# Minibinder designs against a DUF4890 domain-containing protein

The target was a DUF4890 domain-containing protein from Flavobacteriaceae.

Target sequence: MLGTQNVSAQSLSQNQDRPEVAAKTQLHELTNQLNLSGEQGRTIYRALVTREVSYRKSVETNGAKSTQVSSDNKNTDAVFYAEMKKILKPEQFKKWESSLKK

Starting binder: SLRIIRYLLRRAEDIRDVEDLRRLFRMIIRMLRRVLEDYPNSERKLEAEDMVDVIRIMVNAASSIEEFRYLRDMLYDVADALQ

Predicted complex (target, then binder):
């Protein structure tokens, strides 16, 4: 947002406010959960960044409380779900899909 | 080359129009992809290609000068990794 300090900016590189940082954190969690290969990890990372950017764009366009955001997020989630199904092996996908229920 | 890419990234500091920045950053990304085409096959090449793809996604979505400042730093990091 208004980070103007070089040292603070580097400290904030782990900040979830940035889409690629949030995606990296999520990737680390998925890698541990599913034992992702290097190729899977790189491909999933791009999908996670795409998802994060999509969430943030919908909020920016429509306002956080808009029903359009809820609708956009459903579409964004469906795209990500399809990507995970394509990227993950059947056993990994089953495990990941089960974790969505918590 | 990487030298020209770094020059263009420096020139980006003077630009105050988001669409001008987007056009410039898209050009820089094309140049980086050209550099990567000739780069030796390696984990470094694969990582750089993936990061360039991520940056392209973010450039296309960016709507503020602040976002482009962050993207400029990311592109410097890629260029440094390929040196």
């Amino acid at each position: 947002m208004l980070g103007t300090q070089n040292v603070s900016a580097q400290s904030l590189s782990q900040n979830q406010d940035r889409p690629e940082v949030a995606a990296k954190t999520q990737l680390h969690e998925l890698t541990n959960q599913l034992n992702l290969s290097g190729e899977q990890g790189r491909t999933i990372y791009r999908a996670l960044v795409t998802r994060e950017v999509s969430y943030r764009k919908s909020v920016e366009t429509n306002g956080a409380k808009s029903t359009q955001v809820s609708s956009d997020n459903k579409n964004t989630d469906a795209v990500f779900y399809a990507e995970m199904k394509k990227i993950l092996k059947p056993e990994q996908f089953k495990k990941w899909e089960s974790s969505l229920k918590k | 080359s990487l030298r020209i890419i770094r020059y263009l990234l420096r020139r980006a500091e003077d630009i105050r129009d988001v669409e001008d920045l987007r056009r410039l950053f898209r050009m820089i990304i094309r140049m980086l992809r050209r550099v990567l085409e000739d780069y030796p096959n390696s984990e470094r090449k694969l990582e750089a290609e993936d990061m360039v793809d991520v940056i392209r996604i973010m450039v296309n979505a960016a709507s503020s000068i602040e976002e482009f400042r962050y993207l400029r730093d990311m592109l410097y990091d890629v260029a440094d990794a390929l040196q």

All structures and outcomes here were computed predictions, not experimental measurements.

## 1. Aspartate 50 to arginine

The binder's Asp50, in helix 3, packed against target Arg42 and formed salt bridges with Arg42 and Arg46. Here its change to arginine was examined. Predicted binding was diminished, and the starting binder remained the incumbent. No reliable pose emerged, probably because a positive side chain now faced two target arginines.

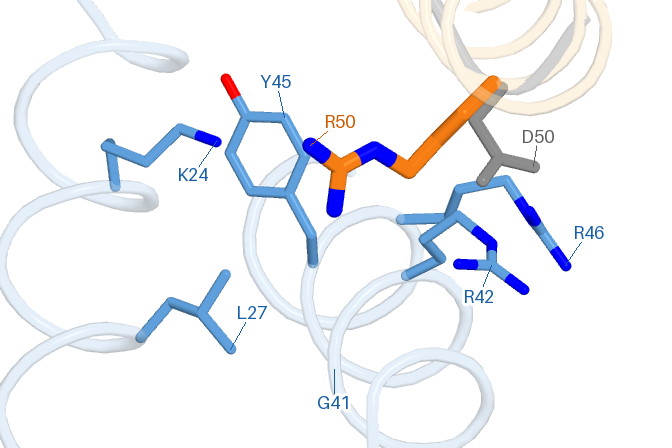
Aspartate 50 to arginine near target Arg42 and Arg46, with the old side chain gray, the new one orange and target residues blue. Here and below, any dashes link polar atoms that lie close in one sampled model; the description keeps to bonds found in a majority of the models.

## 2. Glutamate 43 to glutamine

Binder Glu43, in helix 3, had no lasting contact with the target. Basically, glutamine left predicted binding where it was, and the incumbent stayed. Gln43 found no steady partner either, although the pose moved and binder Asp50 lost its salt bridge to target Arg46.

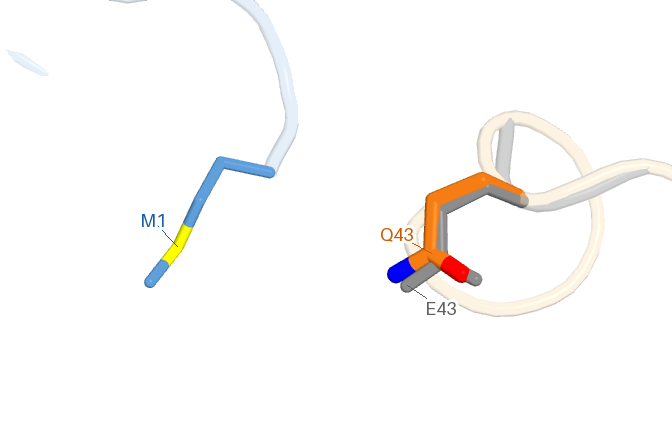
Glutamate 43 to glutamine, with target Met1.

## 3. Isoleucine 57 to tyrosine

Binder Ile57, in helix 3, grazed target Arg46, Val49, Thr50 and Val53. The tyrosine variant was predicted to perform worse than the incumbent and was dropped. Its placement was uncertain, suggesting that this patch could not accommodate a large ring.

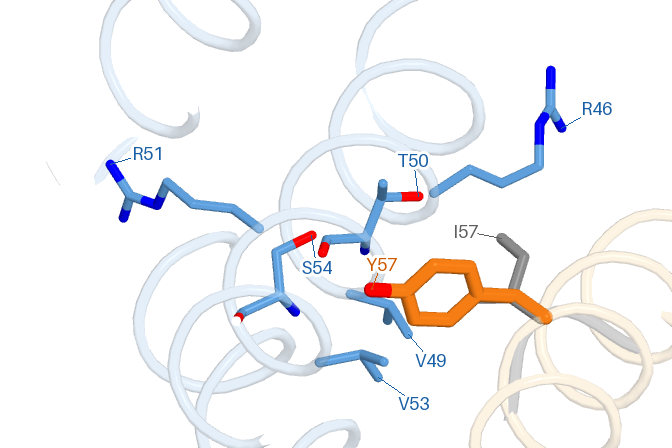
Isoleucine 57 to tyrosine beside target Arg46, Val49, Thr50 and Val53.

## 4. Tyrosine 70 to lysine

The binder's Tyr70, in helix 4, packed against and hydrogen-bonded to target Arg18 and Glu20. Modelled binding was essentially unaffected by lysine, and the incumbent was retained. The pose shifted and Lys70 made no persistent contact, so the tyrosine's interactions seemed dispensable in this background.

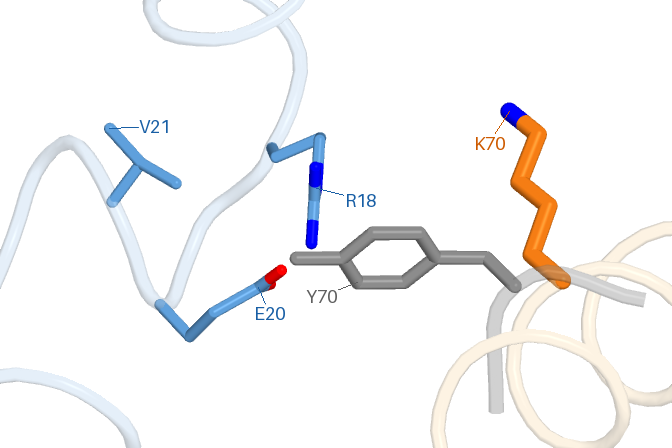
Tyrosine 70 to lysine near target Arg18, Glu20 and Val21.

## 5. Tyrosine 70 to phenylalanine

This change kept the ring that binder Tyr70 laid against target Arg18 and Glu20 but removed its hydroxyl. It pushed predicted binding downward and was discarded. No dependable pose was found. Lost hydrogen bonds alone could not explain this, since lysine had lost them too; perhaps a wholly nonpolar ring suited these charged neighbors poorly.

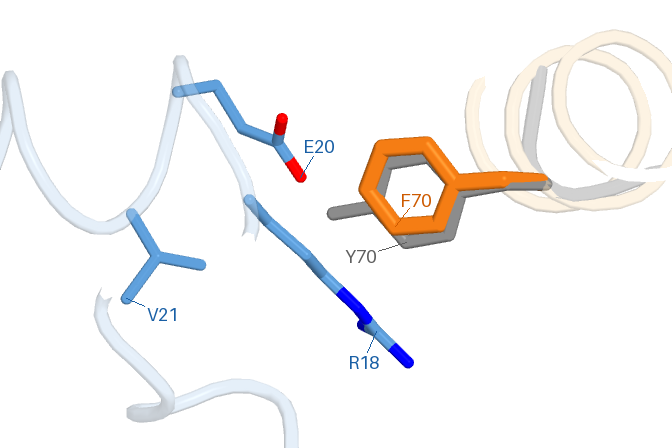
Tyrosine 70 to phenylalanine near target Arg18 and Glu20.

## 6. Valine 54 to leucine

Binder Val54, in helix 3, rested on target Tyr45 and Val49. The leucine variant fared worse than the incumbent in the prediction and was set aside. The complex could not be modelled with confidence, possibly because the longer side chain crowded a close approach between helices.

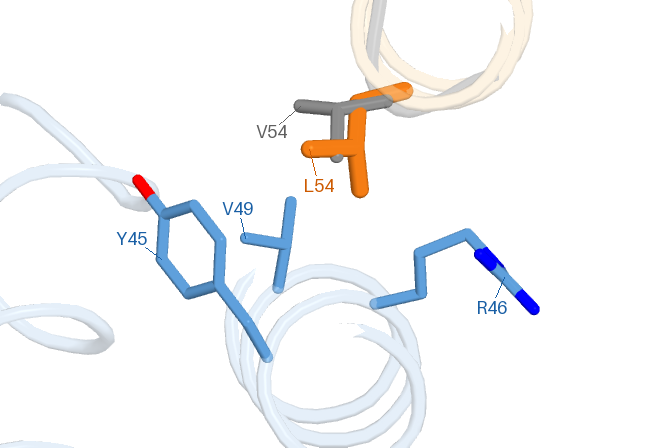
Valine 54 to leucine facing target Tyr45, Arg46 and Val49.

## 7. Isoleucine 29 to leucine

Binder Ile29, in helix 2, made no regular contact with the target. Exchanging it for leucine had no clear effect on computed binding, so the incumbent stood. Although the pose shifted, Leu29 also stayed out of the interface, consistent with a conservative change away from the target.

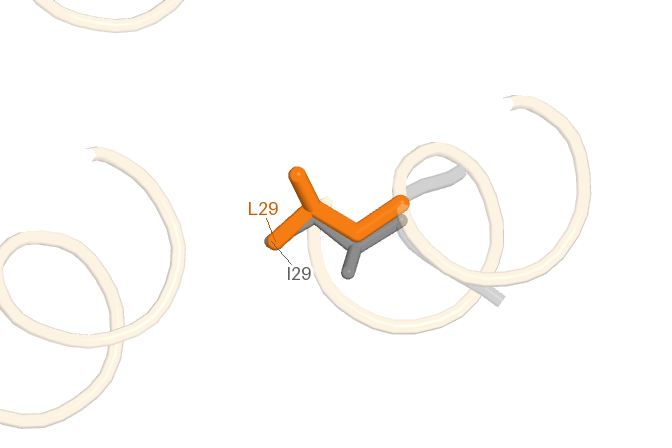
Isoleucine 29 to leucine, with no target residue close enough to be drawn.

## 8. Valine 54 to alanine and methionine 58 to arginine

Both changes lay in the binder's helix 3, where Val54 touched target Tyr45 and Val49, and Met58 touched target Glu20. Together they pushed predicted binding sharply upward, and this design became the incumbent.

Ala54 kept valine's partners, while Arg58 packed against target Pro19 and Glu20 and formed a salt bridge with Glu20. In the shifted pose, binder Ile57 settled against target Val53. Binder Asp50 gave up packing on Arg42 and its bridge to Arg46, instead bridging to target Lys24 and packing on Tyr45. Binder Tyr70 lost its hydrogen bond to Glu20. A smaller side chain and a complementary charge may have seated the helix better, but neither change was tested alone.

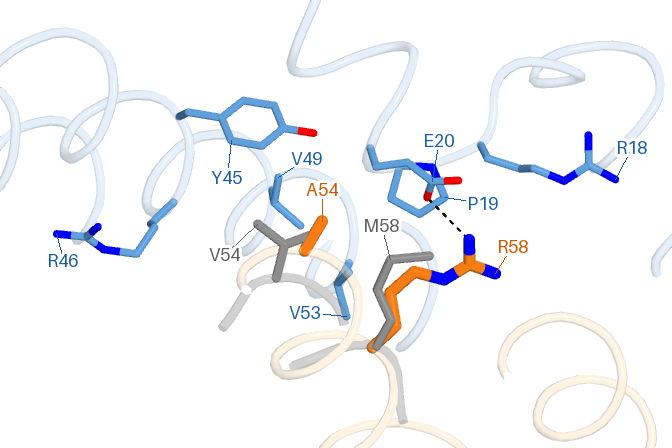
Valine 54 to alanine and methionine 58 to arginine, with target Pro19, Glu20, Tyr45 and Val49.

## 9. Serine 63 to arginine

The binder's loop residue Ser63 hydrogen-bonded to target Lys57. The arginine variant was predicted to perform far worse than the incumbent and was not kept. It had no trustworthy pose. A long cation beside the lysine plausibly traded a hydrogen bond for repulsion.

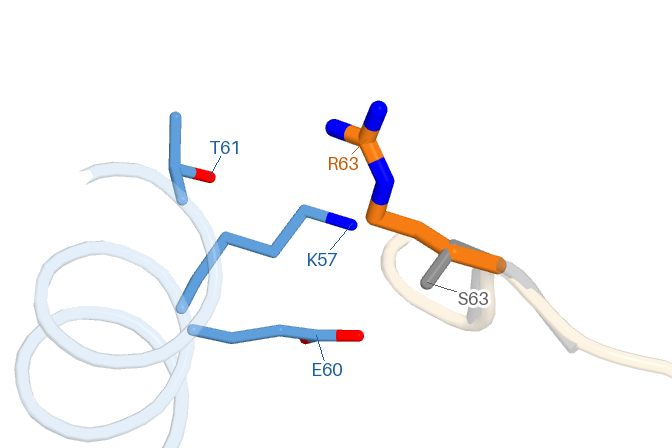
Serine 63 to arginine near target Lys57, Glu60 and Thr61.

## 10. Isoleucine 57 to histidine

Binder Ile57 now packed against target Arg46, Val49 and Val53. Expected binding was greatly diminished by histidine, and isoleucine stayed. As with tyrosine, no convincing pose resulted. A flat, polar ring was probably a poor match for two valines and the aliphatic stem of an arginine.

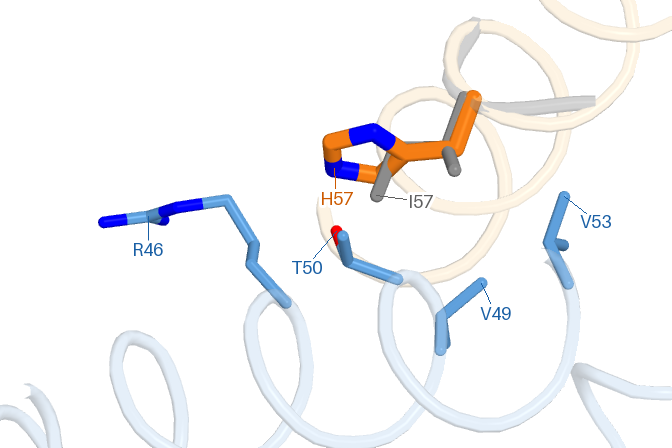
Isoleucine 57 to histidine against target Arg46, Val49 and Val53.

## 11. Arginine 58 to tryptophan

Binder Arg58 lay against target Pro19 and Glu20, pairing with the glutamate's charge. Tryptophan drove computed binding steeply downward and was rejected. The binder could not be placed reliably. The bulky, neutral indole could form no salt bridge and may also have been too wide for the site.

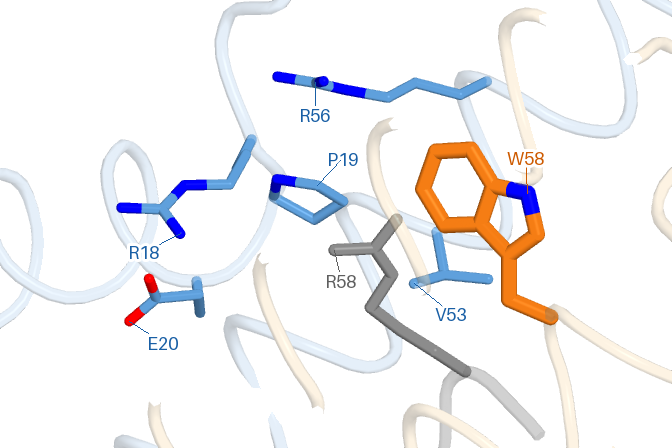
Arginine 58 to tryptophan near target Arg18, Pro19 and Glu20.

## 12. Arginine 33 to tyrosine

Binder Arg33, in helix 2, had no stable target partner. The tyrosine variant was predicted to outperform the incumbent and replaced it. Tyr33 only brushed target Arg42, but binder Glu49 and Asp53 both gained salt bridges to that arginine, and Glu49 also packed against it. Removing a nearby positive charge may have freed these acids to engage the target.

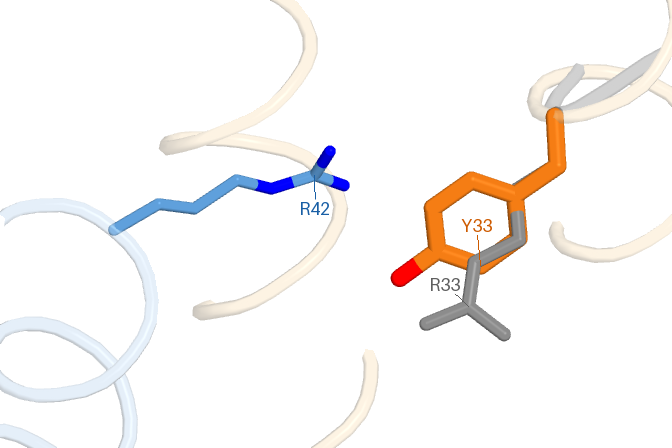
Arginine 33 to tyrosine, with target Arg42.

## 13. Aspartate 53 to asparagine

The binder's Asp53, in helix 3, formed salt bridges with target Arg42 and Arg46 and packed against the latter. Modelled binding was severely reduced by asparagine, leaving the incumbent in place. No credible pose remained. Since asparagine is similar in size but neutral, the negative charge was probably what mattered.

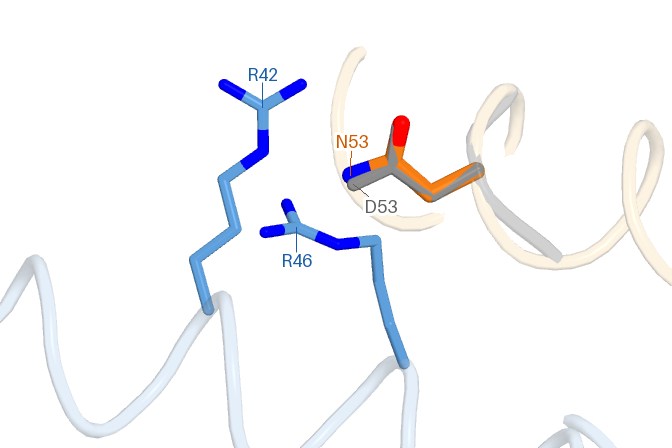
Aspartate 53 to asparagine near target Arg42 and Arg46.

## 14. Isoleucine 57 to leucine

This change moved the branch point of binder Ile57, which sat against target Arg46, Val49 and Val53. Basically, it pushed predicted binding far downward and was abandoned. The pose was again uncertain. With both rings and an equally hydrophobic isomer disfavored, the site appeared to depend on isoleucine's particular shape.

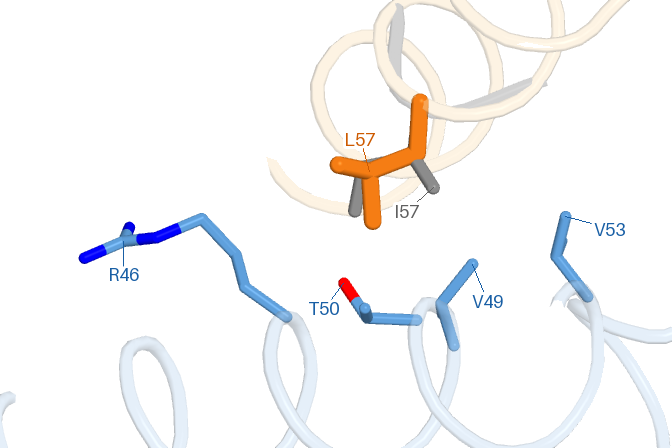
Isoleucine 57 to leucine beside target Arg46, Val49, Thr50 and Val53.

## 15. Aspartate 77 to isoleucine

Binder Asp77, in helix 4, held no consistent target contact. The isoleucine variant performed far worse than the incumbent in the prediction, so aspartate was retained. No well-defined pose emerged, and the interface contacts did not explain the loss.

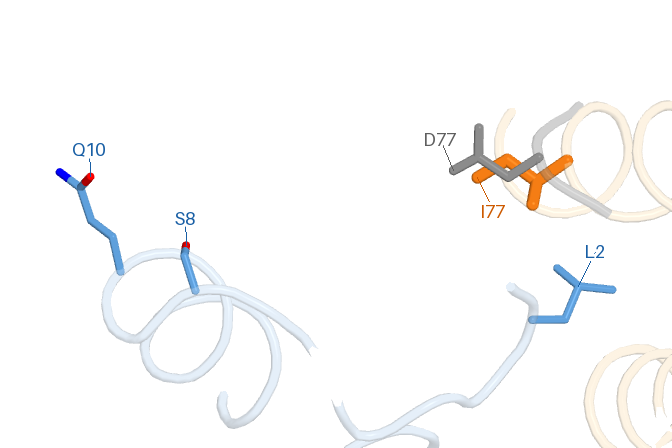
Aspartate 77 to isoleucine, with target Leu2, Ser8 and Gln10.

## 16. Alanine 54 to glycine

In the incumbent, binder Ala54 packed against target Val49. Predicted binding was much diminished by glycine, and alanine stayed. The model gave no secure placement. Glycine removed the packing methyl group and may have loosened helix 3. Taken with the leucine result, this suggested a need for a small side chain rather than none.

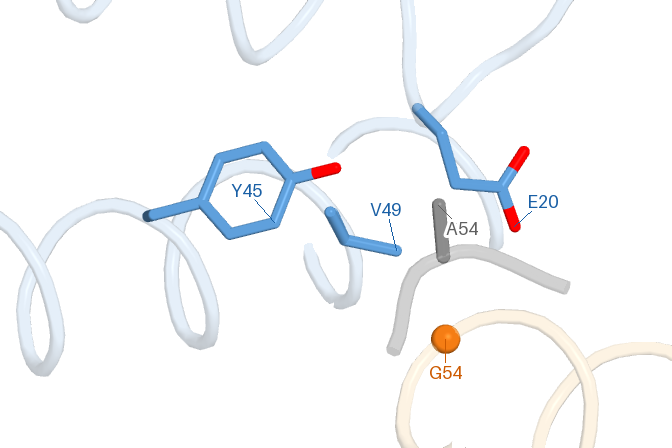
Alanine 54 to glycine near target Glu20, Tyr45 and Val49.

## 17. Aspartate 50 to leucine

Binder Asp50 formed a salt bridge with target Lys24 and packed against Tyr45. Leucine pushed expected binding upward, and this design became the incumbent.

Leu50 packed against target Lys24, Arg42 and Tyr45, while binder Glu47 took over the salt bridge to Lys24. Binder Ile57 lost its packing on target Val53, and binder Arg58 no longer sat close to the like charge of target Arg18. Leucine likely suited the tyrosine ring and the nonpolar stems of the basic residues, without adding the positive charge that arginine had brought in the starting background.

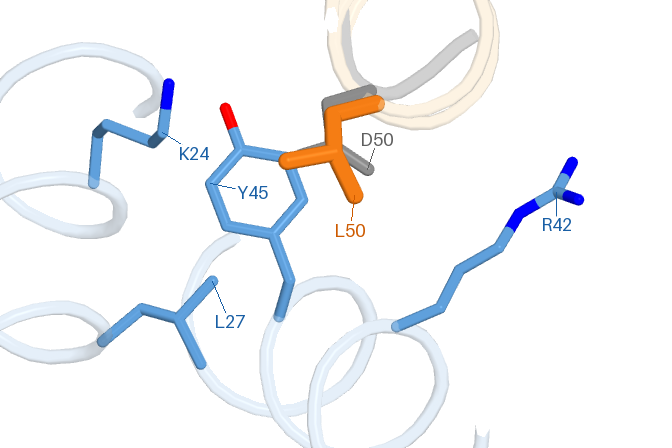
Aspartate 50 to leucine among target Lys24, Leu27, Arg42 and Tyr45.

## The best design and what the target favored

Design 17 was the best overall, with a confidently modelled interface and far better predicted binding than the start. It carried arginine 33 to tyrosine, aspartate 50 to leucine, valine 54 to alanine and methionine 58 to arginine.

Final binder: SLRIIRYLLRRAEDIRDVEDLRRLFRMIIRMLYRVLEDYPNSERKLEAELMVDAIRIRVNAASSIEEFRYLRDMLYDVADALQ

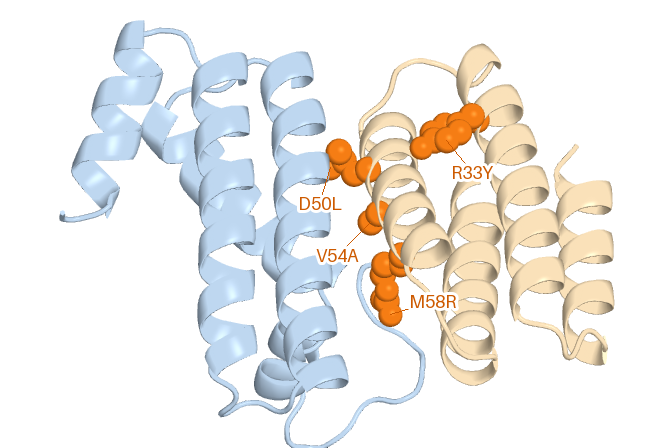
The final complex, with the target pale blue, the binder pale orange and side chains differing from the start as orange spheres.

The predictions favored an interface carried by binder helix 3, with a closely fitted nonpolar center: leucine at 50, alanine at 54 and isoleucine at 57, covering target Tyr45, Val49 and neighboring basic side chains. Complementary charges surrounded it. Binder Asp53 paired with target Arg42 and Arg46, Glu49 with Arg42, Glu47 with Lys24, and Arg58 with Glu20.

At the edges, the models favored tyrosine over arginine at binder position 33 and a small hydrogen-bonding serine at 63, facing target Lys57. Binder Tyr70 hydrogen-bonded to target Arg18 and Glu20, although lysine had been tolerated there earlier.

The predictions argued against arginine at binder positions 50 and 63, loss of charge at 53, leucine or glycine at 54, rings or leucine at 57, tryptophan at 58, phenylalanine at 70 and isoleucine at 77.